The binder covers a helix on its target, the loop and strand that follow it, and a neighbouring patch of strands. The target is a DUF1659 domain-containing protein from Clostridium, possibly just one domain of it, and the binder is an antibody Fv.

Target sequence: MAISSIKTSSSVLLTYKDGVNSKGEAIYKNQRFSKIKVVAKDEDVYSIAGAMANLLMNDVTEITREDKSKLIEA

Starting binder: VH: QVQLQQPGTELVKPGASVKLSCKASGYTSSSDAVHWVKQRPGQGLEWIGHIIALLGFINYNEKFKRMATLTVDKSSSTAYMQLSSLTSEDSAVYYCARSIYRRGGQMYYWGQGTSVTVSS VL: EIQMTQTTSSLSASLGDRVTISCRASQDIRSRLNWYQQKPDGTVKLLIYYAYFLQSGVPSRFSGSGSGTDYSLTISNLEQEDIATYFCQQRYSLQSTFGGGTKLEIK

All structures and binding effects are computed, not measured, with a model's score judging each interface. Numbering runs sequentially along each chain shown.

At the start, the heavy chain lies over the target's helix, Y46 to L55, and reaches the strand at T61 to I63. The light chain meets the target's loop at M57 to D59 and its strand residues K17 to V20 and A26. Each variant is made from, and compared with, the template, meaning the best design so far.

Heavy-chain S99, in CDR-H3, hydrogen-bonds to target N54. What does S99->G do?

The variant ranks about the same, and the template keeps serine. Glycine only grazes N54, which suggests that the serine's hydrogen bond contributes little.

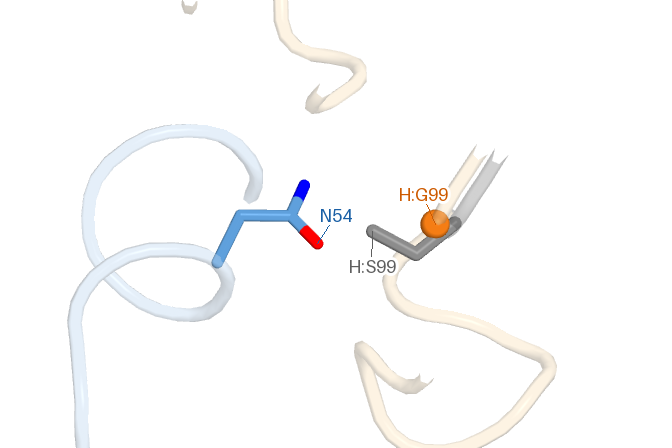
Heavy-chain S99->G beside target N54, with the old side chain in gray, the new in orange and the target in blue. Dashes in these pictures mark polar contacts in a single prediction; the text goes by what most predictions agree on, which may be fewer bonds.

Light-chain R91, in CDR-L3, rests against target M57. What follows when R91->E reverses its charge?

Predicted affinity falls sharply, and the edit is dropped. The model finds no reliable pose, so the new contacts are unknown. Repulsion from nearby target D59 and poorer packing on M57 are both possible causes.

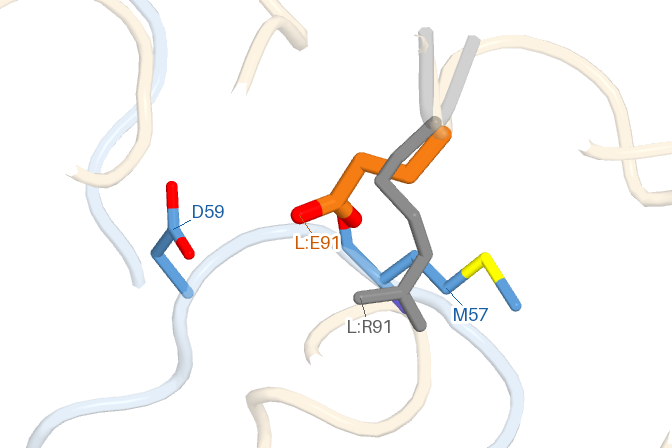
Light-chain R91->E, overlaid on the template's pose, with target M57 and D59.

Heavy-chain I52, in CDR-H2, lies against N54 and L55 of the target's helix. How does I52->N fare?

It underperforms in silico, so isoleucine stays. The variant's placement is uncertain, but a polar amide is plausibly a poor partner for the hydrophobic side chain of target L55.

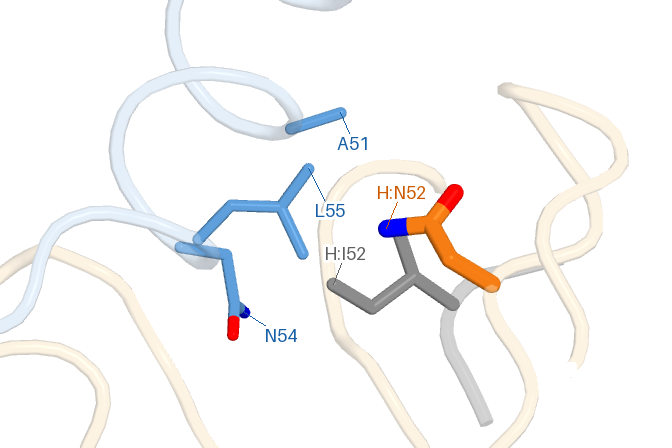
Heavy-chain I52->N with target A51, N54 and L55.

Heavy-chain S31, in CDR-H1, touches target S47 and A51, while its backbone hydrogen-bonds to target N54. What comes of S31->F?

This variant is inferior by the score and is set aside. No trustworthy pose emerges, though a large ring may simply not fit where serine sits so close to the helix.

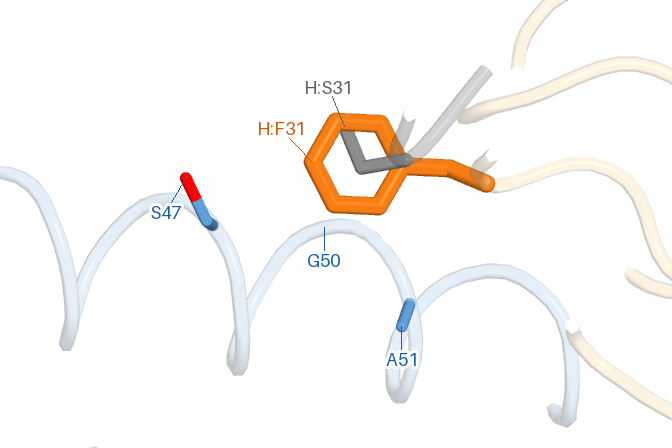
Heavy-chain S31->F with target S47, G50 and A51.

What if heavy-chain S99, with its hydrogen bond to target N54, takes the edit S99->K?

Predicted affinity rises, and this variant becomes the template. Lysine lies along target N54, bonds to it through its own backbone, and reaches the backbone of target L56 with another hydrogen bond. Elsewhere, heavy-chain S31 gains a bond to the backbone of target S47, and heavy-chain Y101 gains a backbone bond to target N54 while losing target T61. The likely advantage is reach: a long side chain can carry its amine to backbone carbonyls just past the end of the helix.

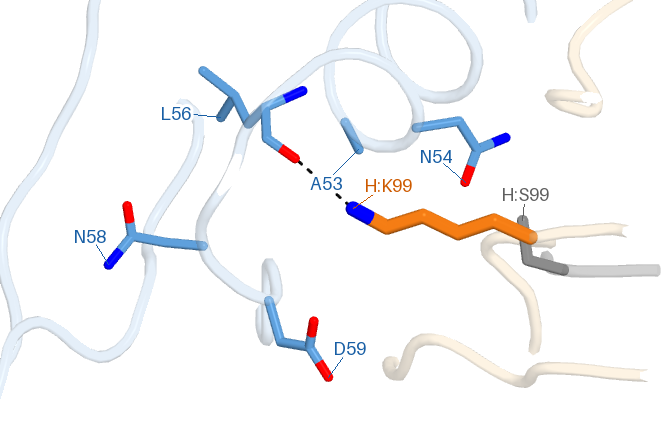
Heavy-chain S99->K with target A53, N54, L56, N58 and D59.

Heavy-chain K99 now engages target N54 and the backbone of target L56. What is the effect of K99->E?

The variant ranks worse, so lysine is retained. Glutamate keeps the backbone bond to N54 but loses the packing there and the bond to L56. This fits the idea that the site needs a donor, since a carboxylate cannot donate a hydrogen bond to a carbonyl.

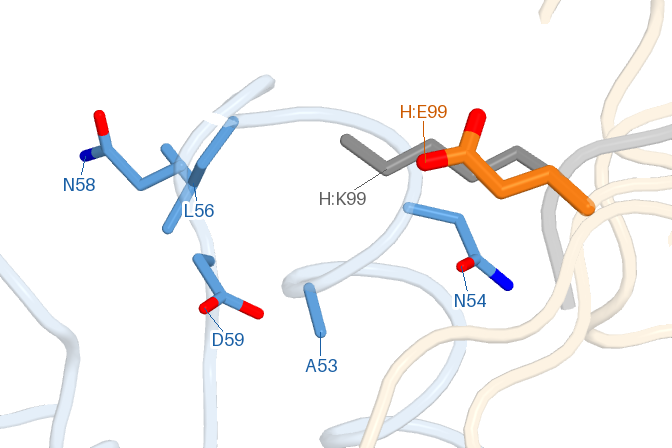
Heavy-chain K99->E with target A53, N54, L56, N58 and D59.

Heavy-chain R103, in CDR-H3, only brushes target Y46. Does R103->Y matter?

The score hardly moves, and the template stands. Tyrosine is just as marginal a neighbour for Y46, so the position probably lies too far out for the rings to pack together.

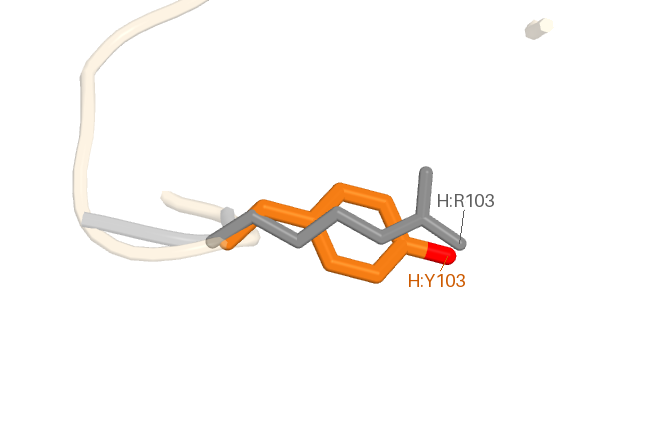
Heavy-chain R103->Y, with no target residue close enough to be drawn.

Light-chain Y49, a framework residue, hydrogen-bonds to target K17 and leans on target D59. What happens with Y49->V?

The variant outperforms the template in silico and replaces it, carrying heavy-chain K99 along. Valine still touches D59 but gives up the bond to K17. Light-chain R32 and Y50 now pack against target M57, and light-chain F53 against target G19, although other contacts go, including that of light-chain L94 with M57. The smaller side chain may let its neighbours settle more favorably on the target, outweighing the lost bond.

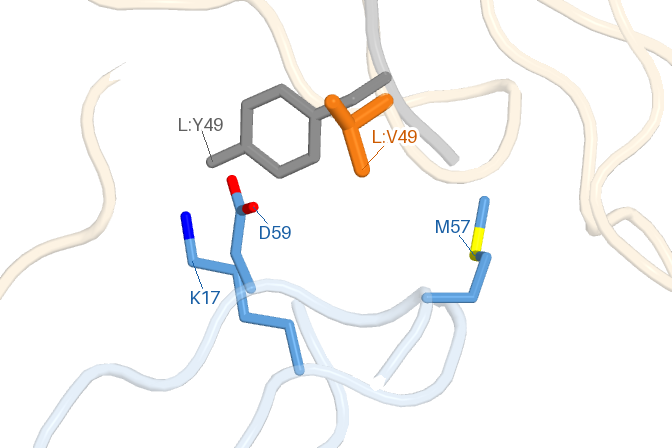
Light-chain Y49->V with target K17, M57 and D59.

Heavy-chain Q106, in CDR-H3, sits against target A53, D59 and V60, and hydrogen-bonds to target N54 and the V60 backbone. How does Q106->M compare?

Predicted affinity falls, and glutamine stays. Methionine touches the same A53, D59 and V60 but makes neither hydrogen bond, and heavy-chain K99 loses its bond to target L56. Filling the space is apparently not enough without the polar amide.

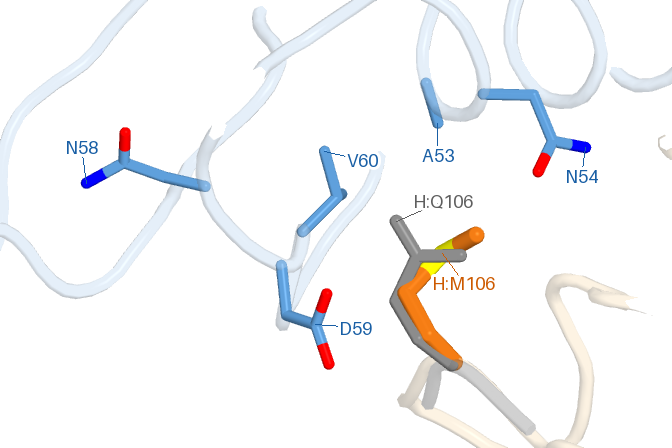
Heavy-chain Q106->M with target A53, N54, N58, D59 and V60.

Heavy-chain G104, in CDR-H3, makes only glancing contact with target V60 and T61. What does G104->E bring?

The ranking is essentially unchanged, and the edit is not kept. Glutamate merely skims T61, suggesting that there is room for a side chain but little for this one to grip.

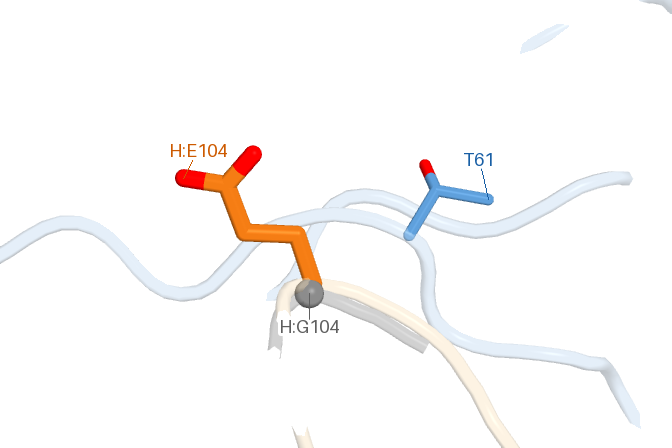
Heavy-chain G104->E with target T61.

Light-chain R91 still lies against target M57. Where does R91->K rank?

It comes out about level with the template, which keeps arginine. Lysine preserves the contact with M57. Set beside the glutamate result, this suggests that either long, positive side chain will serve.

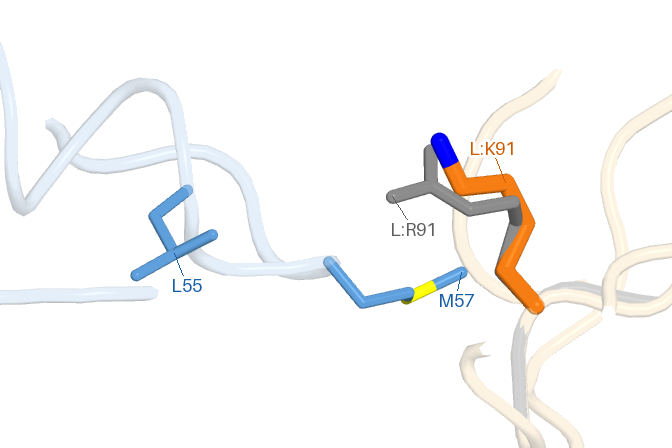
Light-chain R91->K with target L55 and M57.

Heavy-chain L54, in CDR-H2, covers target S47, I48 and A51. What results from L54->I?

Predicted affinity holds roughly steady, and leucine remains. Isoleucine contacts S47 and I48 but not A51, so the exact branching of this side chain seems unimportant.

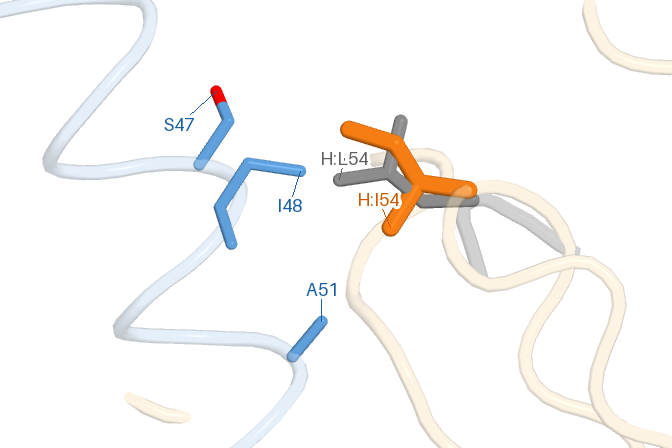
Heavy-chain L54->I with target S47, I48 and A51.

And what if heavy-chain L54->K places a charge on that same target patch of S47, I48 and A51?

The variant is neither superior nor inferior by the score, leaving the template as it is. Lysine touches S47 and A51 but not I48, and heavy-chain S31 gains a hydrogen bond to target S47. The position may be exposed enough for lysine's carbon chain to pack while its charge stays in water.

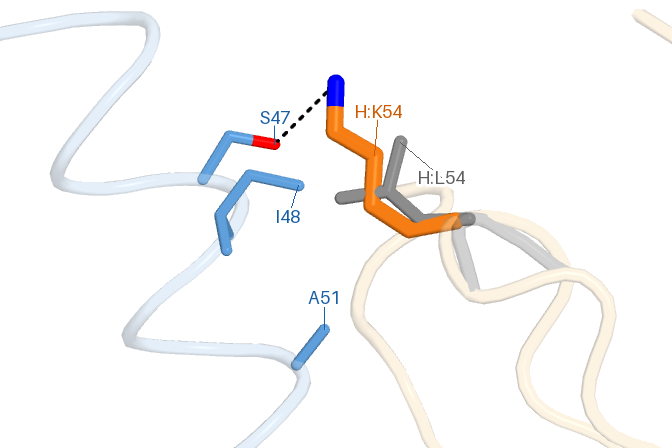
Heavy-chain L54->K with target S47, I48 and A51.

Light-chain N34, in CDR-L1, scarcely reaches target M57. How does N34->V turn out?

It ranks worse and is discarded. Valine has no lasting contact with the target. Light-chain R32 and Y50 come away from target M57, and light-chain V49 from target D59, while light-chain L94 returns to M57 and Y50 regains a bond to the backbone of target G19. This partly undoes the rearrangement seen with light-chain Y49->V, so asparagine may act indirectly by positioning its neighbours.

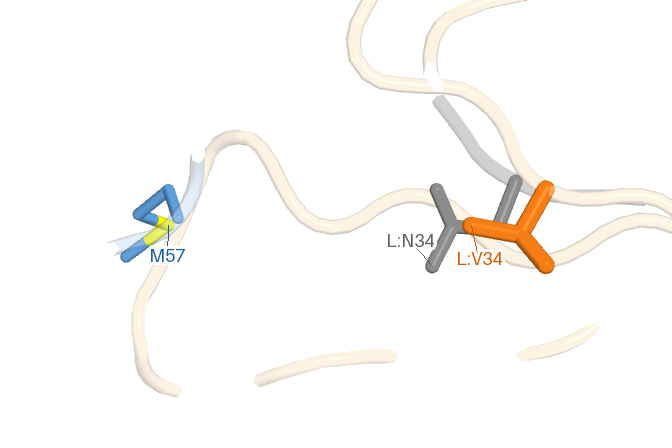
Light-chain N34->V with target M57.

In the present template, heavy-chain I52 contacts target A51 and L55. What does the edit I52->V change?

The two designs perform alike in silico, and isoleucine is kept. Valine holds the same contacts, although heavy-chain Y101 loses its packing on target A53 and its bond to the backbone of target I63. Given the earlier result with asparagine, hydrophobic character seems to matter more here than exact size.

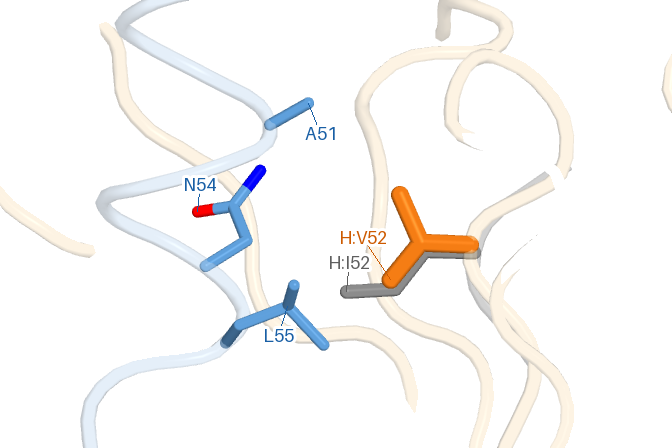
Heavy-chain I52->V with target A51, N54 and L55.

Heavy-chain Y101, in CDR-H3, nestles among target Y46, A53, V60 and I63. It hydrogen-bonds to the I63 backbone and, through its own backbone, to target N54. What follows from Y101->Q?

The variant is far inferior by the score, so tyrosine stays. Glutamine touches target G50, V60 and I63 and bonds to the V60 backbone, but it loses Y46, A53 and the original hydrogen bonds. A slim, flexible amide probably cannot fill this largely hydrophobic space between helix and strand as an aromatic ring does.

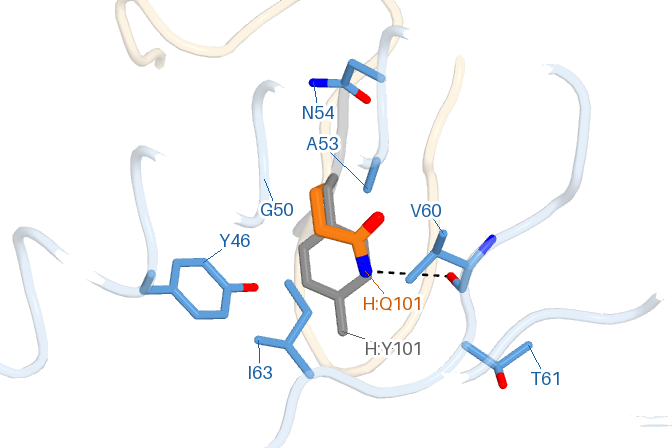
Heavy-chain Y101->Q with target Y46, G50, A53, N54, V60, T61 and I63.

Heavy-chain K99 holds target N54 and, in this template, bonds to the backbones of target L56 and N58. How does K99->T perform?

Predicted affinity falls steeply, and the edit is rejected. Threonine hydrogen-bonds to N54 but loses the loop bonds, and the binder shifts on the target. Heavy-chain Y101 also loses its contact with target A53 and its bond to target N54. Like serine, threonine can donate a hydrogen bond but is presumably too short to reach the loop.

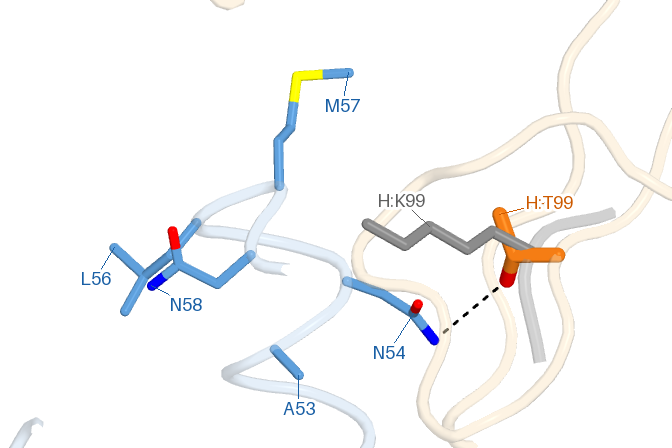
Heavy-chain K99->T with target A53, N54, L56, M57 and N58.

Light-chain L33, in CDR-L1, has only a faint contact with target M57. What is the result of L33->A?

It ranks about even with the template and is not adopted. Alanine makes no persistent contact with the target, so the leucine probably adds little to the interface.

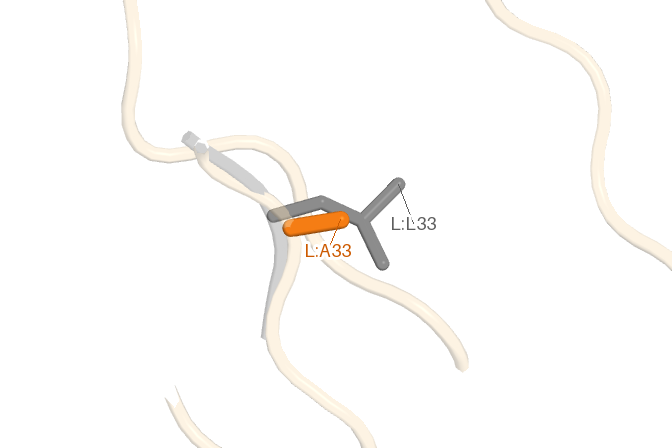
Light-chain L33->A, with no target residue near enough to be shown.

The best design overall carries heavy-chain S99->K and light-chain Y49->V. It ranks far better than the starting binder, and its interface is predicted with confidence.

Final sequence: VH: QVQLQQPGTELVKPGASVKLSCKASGYTSSSDAVHWVKQRPGQGLEWIGHIIALLGFINYNEKFKRMATLTVDKSSSTAYMQLSSLTSEDSAVYYCARKIYRRGGQMYYWGQGTSVTVSS VL: EIQMTQTTSSLSASLGDRVTISCRASQDIRSRLNWYQQKPDGTVKLLIVYAYFLQSGVPSRFSGSGSGTDYSLTISNLEQEDIATYFCQQRYSLQSTFGGGTKLEIK

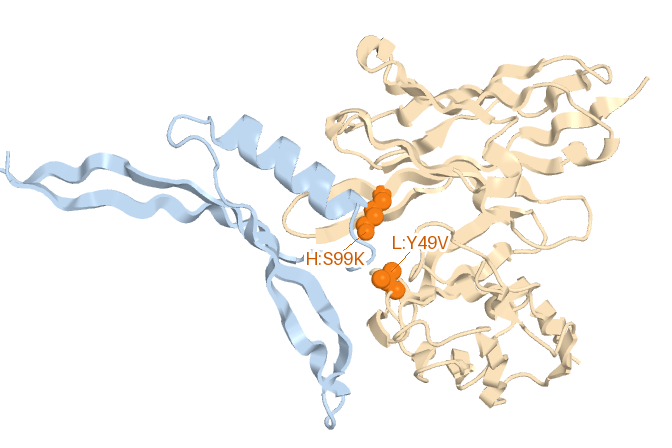
The whole final complex, with the target in pale blue, the binder in pale orange, and the side chains from heavy-chain S99->K and light-chain Y49->V as orange spheres.

The predictions favor a binder whose CDR-H3 grips the end of the target's helix and the stretch beyond it. Heavy-chain position 99 does best with lysine, a long donor that reaches the backbone of target L56 and N58. Heavy-chain 101 favors tyrosine among target Y46, A53, V60 and I63, and heavy-chain 106 favors glutamine, whose amide can bond to target N54 and V60. Along the helix, the preference is for a small residue at heavy-chain 31 and a hydrophobic one at heavy-chain 52.

In the light chain, the predictions favor a long, positive side chain at 91 against target M57, valine over tyrosine at 49 beside target D59, and asparagine at 34 in an apparently supporting role. Heavy-chain 54, 103 and 104 and light-chain 33 tolerate the edits tried, without gain.

For predicted affinity, the things to avoid in the heavy chain are a short or acidic residue at 99, loss of the ring at 101 or the amide at 106, a bulky ring at 31 and a polar residue at 52. In the light chain, they are an acid at 91 and valine at 34.